User: Which surface of the target does this antibody Fv cover? The target is a GST N-terminal domain-containing protein.

Target sequence: MKCITIPGKKKTHHVKIYTLSTCGWCKKTKSLLKTLDVEYEYVDVDTLTGEDYRQATKEVKKYNPHRTFPTIVIDNGKHVILGFKDEEIKEKLG

Starting Fv: VH: QVQLVQSGAEVKKPGASVKVSCKASGYTLTEYATHWVRQAPGQGLEWMGWINLRIDKTNYAQKVQGRVTMTADTSTSTAYMDLRSLRSDDTAVYYCARDLVDDDEDVWGQGTTVTVSS VL: DIVMTQTPLSLSVTPGQPASISCKSSQSLDGSNTLGLLYWYLQKPGQPPQLLIYEISNRFSGVPDRFSGSGSGTDFTLKISRVEAEDVGIYYCMQIGETAYTFGQGTKVEIK

Modelled complex:
């Protein structure tokens, strides 16, 4: 499963987000991370098919039993943010 | 073999508490959410909440919010559901389940009957 | 919380005949931040529930192909193309929305 990397100057955390291409909250999350100059990778789960889709949804489920997006995974799961939570994102990554 | 085994039946009086255990074997408890679902006699299924140790979070159904605590002990691979201030309408079979919506494996405990009567 | 309403609540079927169960949600399940939030369970007499259909239309492993799920928005359907004796029990739809999981009331399926 291939992720898209968005470069940023802040690389102190590994940030991976699971998103949907049509989700407004996901777009707000990407915009905030860009404003904070945070490097992150993402995958738009709605664009995946077959085994890639199944693997991505399994990964989301591990972190978020409601399977809502975005699901923000920091440092391989040491911290996880469920949904667009502006203050929590700024506190952890800002 | 993936399995959930629950504690035995309980009879309680109104106002008491009950703590139901759910022992997991064949998998690591911290890798999956554990859900609790109850079923009153002759009634449908009611979701009570989940605990997810991977993210150190719980989420409780609004109807039981404030009366329920879900915990786990990773050293014994056991999840717990503690329901306080019991009422007669809490009489039900209580199930634990791994992930509820797992498309690889469908894992439920056998159920624990809790009877609340005066 | 999203309310799930099943119809009918009880169904008596001649063996080999089809059955259809409707599940309607109080809000659309086609959320902009969610995917495939509708599930079907069967509870056979004396047993815990078992998963039949995940994410609206996918059969769980080992579920016979006479079971099919469909729907979108607020309207979802479980169909059994030919009911067999082993299919008796109570069928539940369930949604996994943002704040809570909710089940329908259940549909009891019996053999005539």
């Amino acid at each position: 499963m291939k992720c898209i990397t968005i470069p940023g100057k802040k690389k102190t955390h590994h940030v991976k987000i699971y998103t949907l291409s049509t989700c407004g909250w996901c777009k707000k999350t990407k915009s905030l991370l860009k404003t904070l100059d945070v490097e992150y990778e993402y995958v738009d789960v709605d664009t995946l098919t077959g085994e890639d889709y199944r693997q991505a949804t399994k990964e989301v489920k591990k972190y978020n039993p409601h399977r809502t997006f975005p699901t923000i995974v920091i440092d391989n799961g040491k911290h996880v943010i469920l949904g667009f939570k502006d203050e929590e994102i700024k506190e952890k990554l800002g | 073999q993936v399995q959930l085994v629950q504690s035995g039946a309980e009879v309680k009086k109104p106002g008491a508490s009950v703590k139901v255990s759910c022992k997991a074997s064949g998998y690591t408890l911290t890798e999956y959410a554990t859900h609790w679902v109850r079923q009153a006699p002759g009634q449908g299924l009611e979701w009570m909440g989940w605990i997810n140790l991977r993210i150190d979070k719980t989420n409780y159904a609004q109807k039981v919010q404030g009366r329920v605590t879900m915990t786990a002990d990773t050293s014994t691979s056991t999840a717990y559901m503690d329901l306080r201030s019991l009422r007669s309408d809490d009489t039900a079979v209580y199930y634990c389940a791994r992930d509820l919506v797992d498309d690889d494996e469908d894992v439920w405990g056998q159920g624990t009957t809790v009877t609340v009567s005066s | 919380d999203i309310v799930m309403t099943q119809t009918p609540l009880s169904l008596s079927v001649t063996p080999g005949q089809p059955a259809s169960i409707s599940c309607k949600s109080s809000q659309s399940l086609d959320g902009s931040n969610t995917l495939g939030l509708l599930y079907w369970y069967l509870q056979k007499p004396g047993q815990p529930p078992q998963l039949l259909i995940y994410e609206i239309s996918n059969r769980f492993s080992g579920v016979p192909d006479r079971f099919s799920g469909s729907g979108s928005g607020t309207d979802f359907t479980l169909k059994i193309s030919r009911v067999e004796a082993e299919d008796v029990g109570i069928y539940y739809c369930m949604q996994i929305g943002e704040t809570a999981y909710t089940f329908g009331q259940g549909t009891k399926v019996e053999i005539k």

Reply: It covers the loop from Pro65 to Phe69, the helical stretch from Tyr53 to Tyr63, and nearby residues such as Leu20 and Val80. Binder residues are marked HC or LC for the heavy or light chain, unmarked residues belong to the target, and numbering is sequential along each chain. All structures here are computer predictions, and each outcome is calculated from the modelled interface rather than measured.

User: With the starting Fv as the template, the best design so far, what does LC Leu35Trp do?

Reply: This replacement is predicted to be deleterious. LC Leu35, in CDR-L1, rests against Leu20, Tyr53 and Phe69. Tryptophan keeps those partners, reaches Val45 and Thr57, and hydrogen bonds to Tyr53. The added contacts do not explain the decline, though the larger ring may be awkward to accommodate.

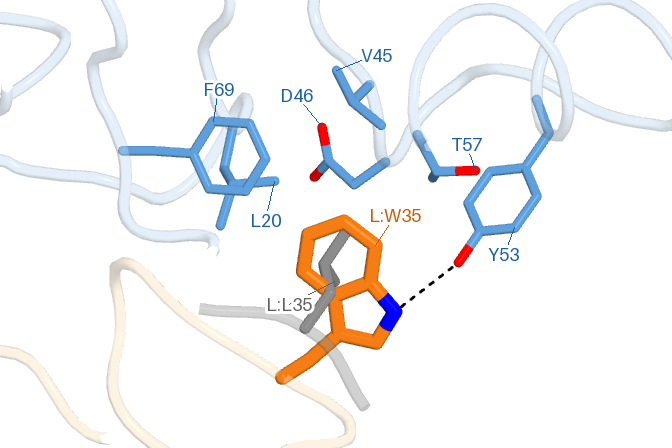
LC Leu35Trp, with the old side chain gray, the new one orange, and target residues including Leu20, Tyr53 and Phe69 blue. Dashes in these pictures mark polar contacts in a single prediction; the text counts only contacts that most of the models share.

User: What about HC Asp102Arg in CDR-H3?

Reply: The mutant is expected to be a far weaker binder. The aspartate only grazes Lys61, and the arginine cannot be placed reliably. Putting a positive charge near target lysines may cause repulsion.

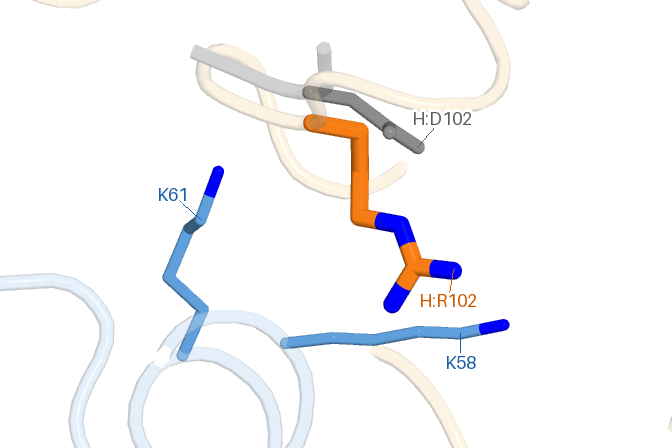
HC Asp102Arg beside Lys58 and Lys61.

User: Suppose HC Val101Ile, HC Asp104Asn and LC Asn33Gly come together?

Reply: They underperform badly in silico. In the template, HC Val101 brushes Lys61, HC Asp104 forms a salt bridge with Lys58, and LC Asn33 pairs backbone to backbone with Phe69. The mutant's geometry is uncertain. Lost charge or a looser CDR-L1 could be responsible, but the effects cannot be separated.

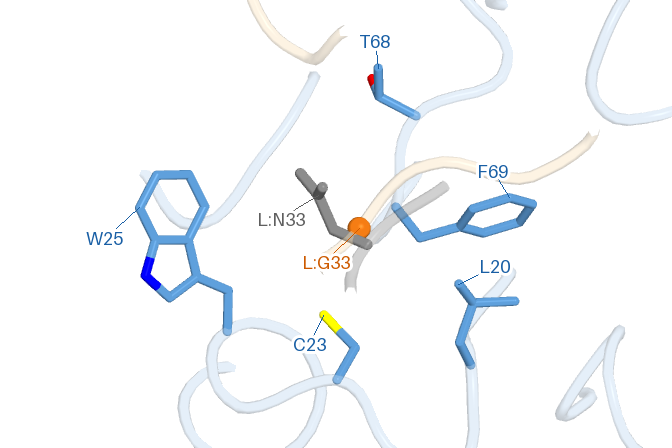
LC Asn33Gly with Leu20, Thr68 and Phe69.

User: How do HC Trp50Tyr, LC Glu98Ser and LC Tyr101Met fare?

Reply: The combination is inferior by the score. HC Trp50 and LC Tyr101 both lie against Pro65 and His66, hydrogen bonding to His66 and the Pro65 backbone respectively, while LC Glu98 meets Thr68. No dependable arrangement emerges for the new residues, so a disturbed hold on this loop is only an inference.

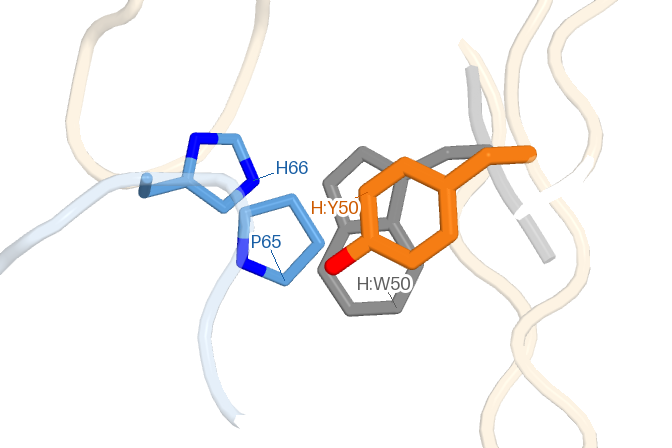
HC Trp50Tyr next to Pro65 and His66.

User: And HC Asn52Ala with LC Gly97Leu and LC Ala100Asn?

Reply: Together they are expected to hurt. HC Asn52 hydrogen bonds to the Lys62 backbone, the LC Gly97 backbone bonds to His66, and LC Ala100 skims that histidine. The new contacts are too uncertain to explain the result.

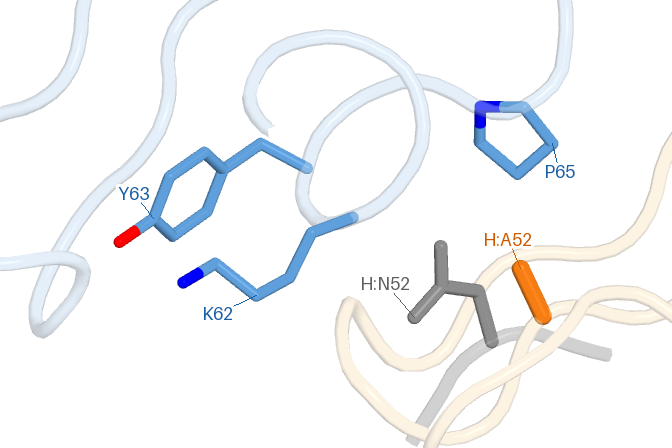
HC Asn52Ala with Lys62, Tyr63 and Pro65.

User: What happens with HC Val101Gly?

Reply: It is predicted to be beneficial, and this mutant becomes the template. Either residue makes only glancing contact with Lys61, but elsewhere LC Ile96 now packs against His66. Removing a branched side chain may let CDR-H3 relax and its neighbours settle.

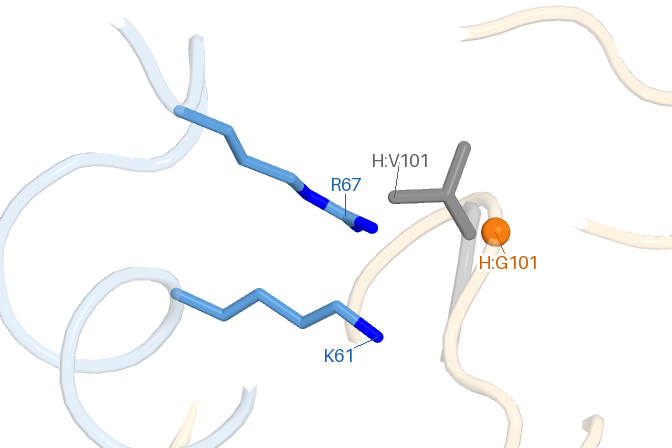
HC Val101Gly near Lys61 and Arg67.

User: What does LC Leu35Arg do?

Reply: The prediction is neutral, so the template stays. Arginine keeps the contacts with Leu20 and Tyr53, plausibly through its aliphatic stem, but loses Phe69. A new salt bridge between HC Asp102 and Lys61 may compensate.

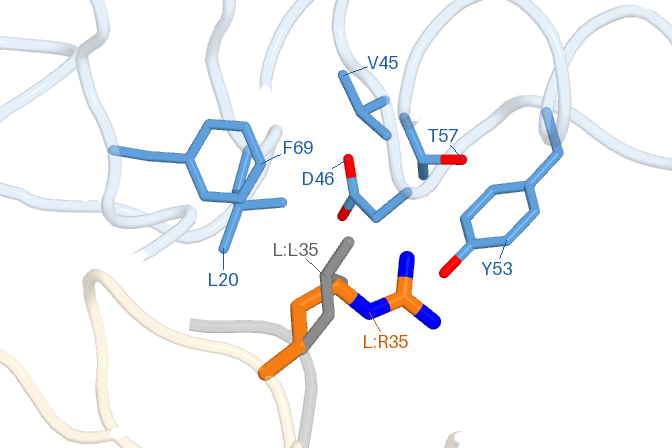
LC Leu35Arg among Leu20, Tyr53 and Phe69.

User: And LC Glu55Leu in CDR-L2?

Reply: That mutant is expected to be a weaker binder. In the current template the glutamate only just reaches Tyr53, and leucine finds no lasting partner, although the HC Gly101 backbone gains a hydrogen bond to Arg67. These contacts leave the loss unexplained; an acid may simply suit this basic surface.

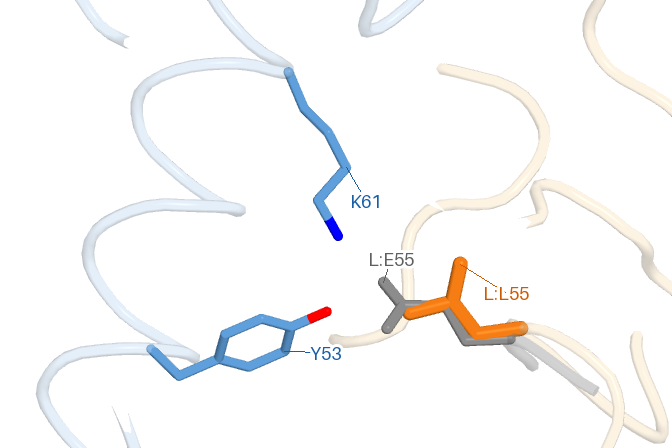
LC Glu55Leu with Tyr53 and Lys61.

User: How does HC Asn52Leu compare?

Reply: It outperforms the template by a wide margin in silico and takes its place. This CDR-H2 position trades its hydrogen bond to the Lys62 backbone for packing against Tyr63 and Pro65, while LC Leu37 loses contact with Arg67. Covering the two rings with a nonpolar side chain appears to be worth much more than the polar bond.

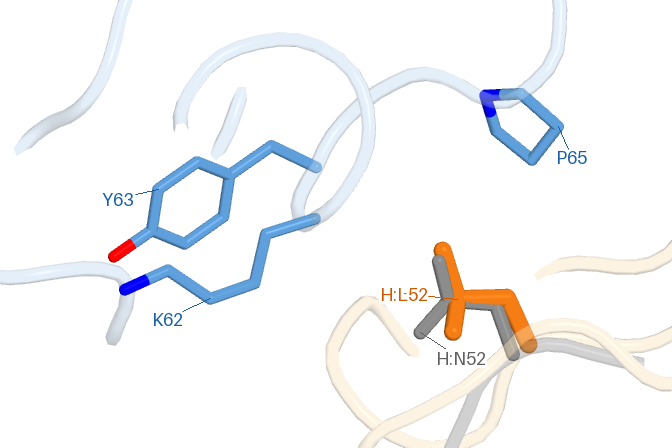
HC Asn52Leu beside Lys62, Tyr63 and Pro65.

User: What about LC Gly97Tyr in CDR-L3?

Reply: It is level with the template by the score and is not kept. The glycine's backbone bond to His66 gives way to tyrosine packing against Thr68, which LC Glu98 releases. The backbones of LC Ile96 and LC Glu98 now bond to His66, and LC Leu37 regains Arg67. The loop seems to swap contacts for others of similar value.

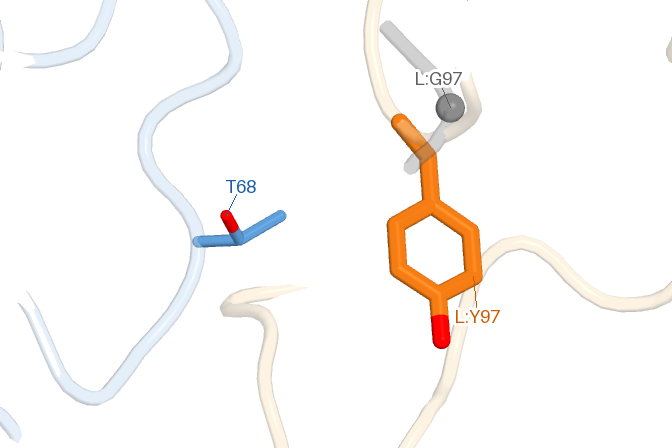
LC Gly97Tyr next to Thr68.

User: And HC Ala33Gly in CDR-H1?

Reply: This is predicted to be neutral, and alanine stays. Its methyl group touches Pro65, whereas glycine has no consistent contact, suggesting that this small patch contributes little.

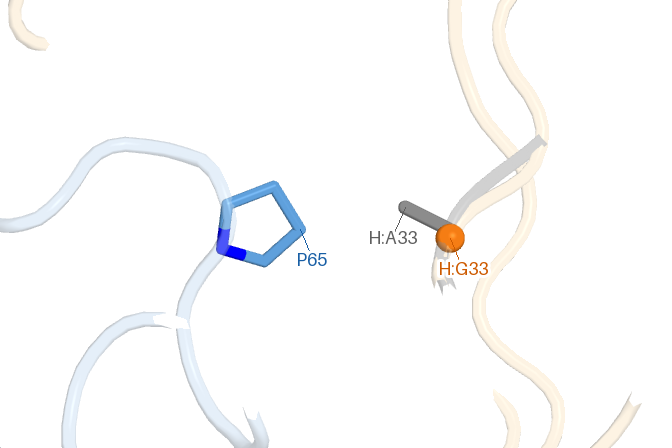
HC Ala33Gly near Pro65.

User: What does HC Trp50Phe do?

Reply: The replacement is expected to hurt. Phenylalanine still lies against Pro65 and His66, but it lacks the indole NH, and the hydrogen bond to His66 disappears. That bond, perhaps with the broader ring, seems to matter.

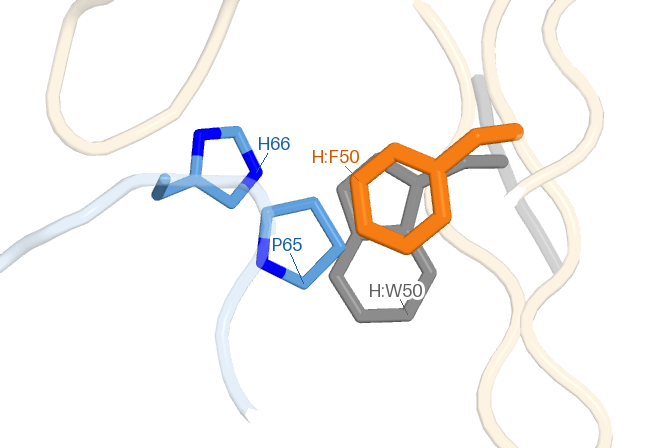
HC Trp50Phe with Pro65 and His66.

User: How about LC Tyr101Glu?

Reply: It performs about the same in silico, leaving the template unchanged. Tyrosine packs against Pro65 and His66 and bonds to the Pro65 backbone, while glutamate hardly reaches either residue. The contacts do not show why losing so much costs so little.

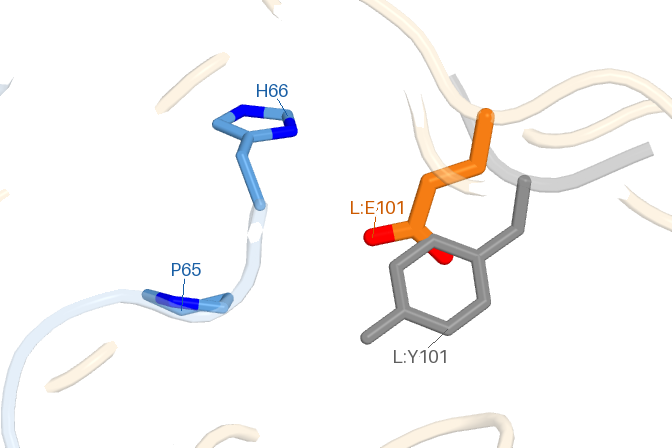
LC Tyr101Glu beside Pro65 and His66.

User: What if HC Arg54Trp, LC Tyr39Glu and LC Glu98Ser are combined?

Reply: The set is predicted to be deleterious. Tryptophan preserves the arginine's packing against Lys62 and Tyr63 and removes a positive charge close to Lys62. However, LC Glu39 lacks the tyrosine's hydrogen bond to Arg67, and LC Ser98 merely brushes His66 and Thr68, where glutamate sits against Thr68. The light-chain losses may outweigh any electrostatic relief, but no replacement is isolated.

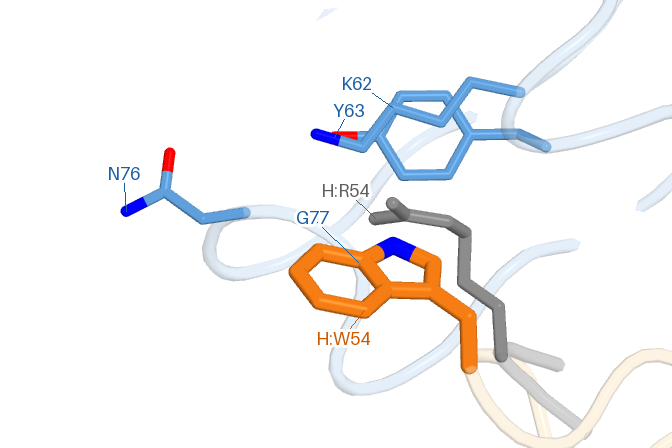
HC Arg54Trp with Lys62, Tyr63, Asn76 and Gly77.

User: What comes of HC Ala33Tyr?

Reply: This mutant is far inferior by the score. Tyrosine retains alanine's contact with Pro65, packs against Tyr63 and bonds to its backbone. Yet HC Leu52 loses Pro65, and HC Arg54 parts from Lys62. Since glycine is tolerated here, the likely problem is bulk that displaces neighbours.

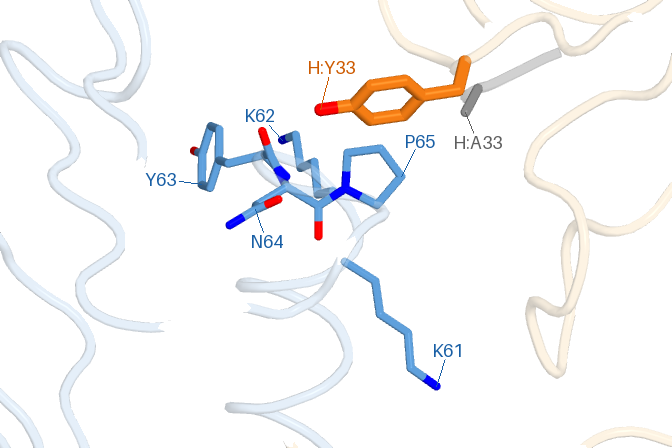
HC Ala33Tyr along the target stretch from Lys61 to Pro65.

User: And LC Ser32Glu with LC Thr99Asn and LC Tyr101Phe?

Reply: This mutant is expected to be a stronger binder and becomes the template. LC Glu32 extends serine's faint contacts with Leu20 and Cys23 to Thr22 and Gly24, and LC Asn99 grazes His66 just as threonine does. LC Phe101 keeps the packing against Pro65 and His66 without the hydrogen bond, while LC Glu98 loses its packing against Thr68. The contacts offer no clear cause, so the credit belongs to the group.

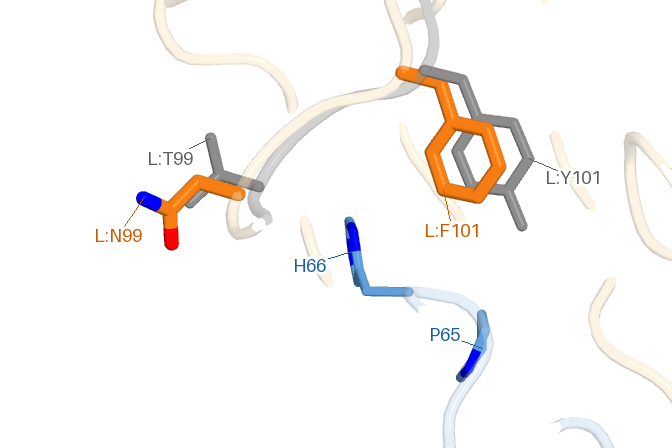
LC Tyr101Phe and LC Thr99Asn near Pro65 and His66.

User: Which design is best overall?

Reply: The one carrying HC Asn52Leu, HC Val101Gly, LC Ser32Glu, LC Thr99Asn and LC Tyr101Phe. It far outperforms the starting Fv in silico, and its interface is predicted with confidence.

Its sequence: VH: QVQLVQSGAEVKKPGASVKVSCKASGYTLTEYATHWVRQAPGQGLEWMGWILLRIDKTNYAQKVQGRVTMTADTSTSTAYMDLRSLRSDDTAVYYCARDLGDDDEDVWGQGTTVTVSS VL: DIVMTQTPLSLSVTPGQPASISCKSSQSLDGENTLGLLYWYLQKPGQPPQLLIYEISNRFSGVPDRFSGSGSGTDFTLKISRVEAEDVGIYYCMQIGENAFTFGQGTKVEIK

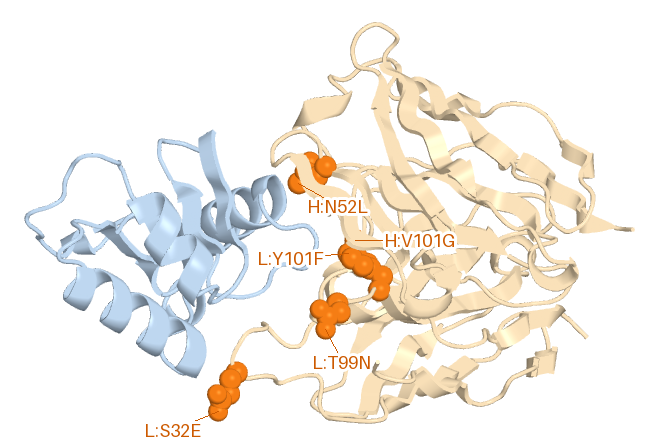
The whole final complex, with the target pale blue, the binder pale orange, and side chains that differ from the start as orange spheres.

User: What does this target want from a binder?

Reply: The predictions favor nonpolar cover for Tyr63, Pro65 and His66. Leucine at HC 52 gives the clearest gain, and tryptophan at HC 50 supplies both packing and a hydrogen bond. HC Ile55, LC Ile96 and LC Phe101 complete that cover, though LC 101 also tolerates glutamate. On the patch formed by Leu20, Tyr53 and Phe69, leucine at LC 35 suffices and arginine does about as well.

Around this core, the models favor acids facing the basic helix. In the best design, HC Asp103 pairs with the target's Arg54 and Lys61, HC Asp104 with Lys58, and LC Glu55 with Lys61. Hydrogen bonds hold the adjoining loop: HC Asn59 and the LC Gly97 backbone reach His66, LC Tyr39 and the backbones of HC Leu100 and HC Gly101 reach Arg67, and the LC Asn33 backbone meets Phe69.

The predictions also favor small residues at HC 33 and HC 101. They argue against large aromatics at HC 33 or LC 35, even when these add contacts, and against exchanging the acids at HC 102 and LC 55 for arginine and leucine respectively.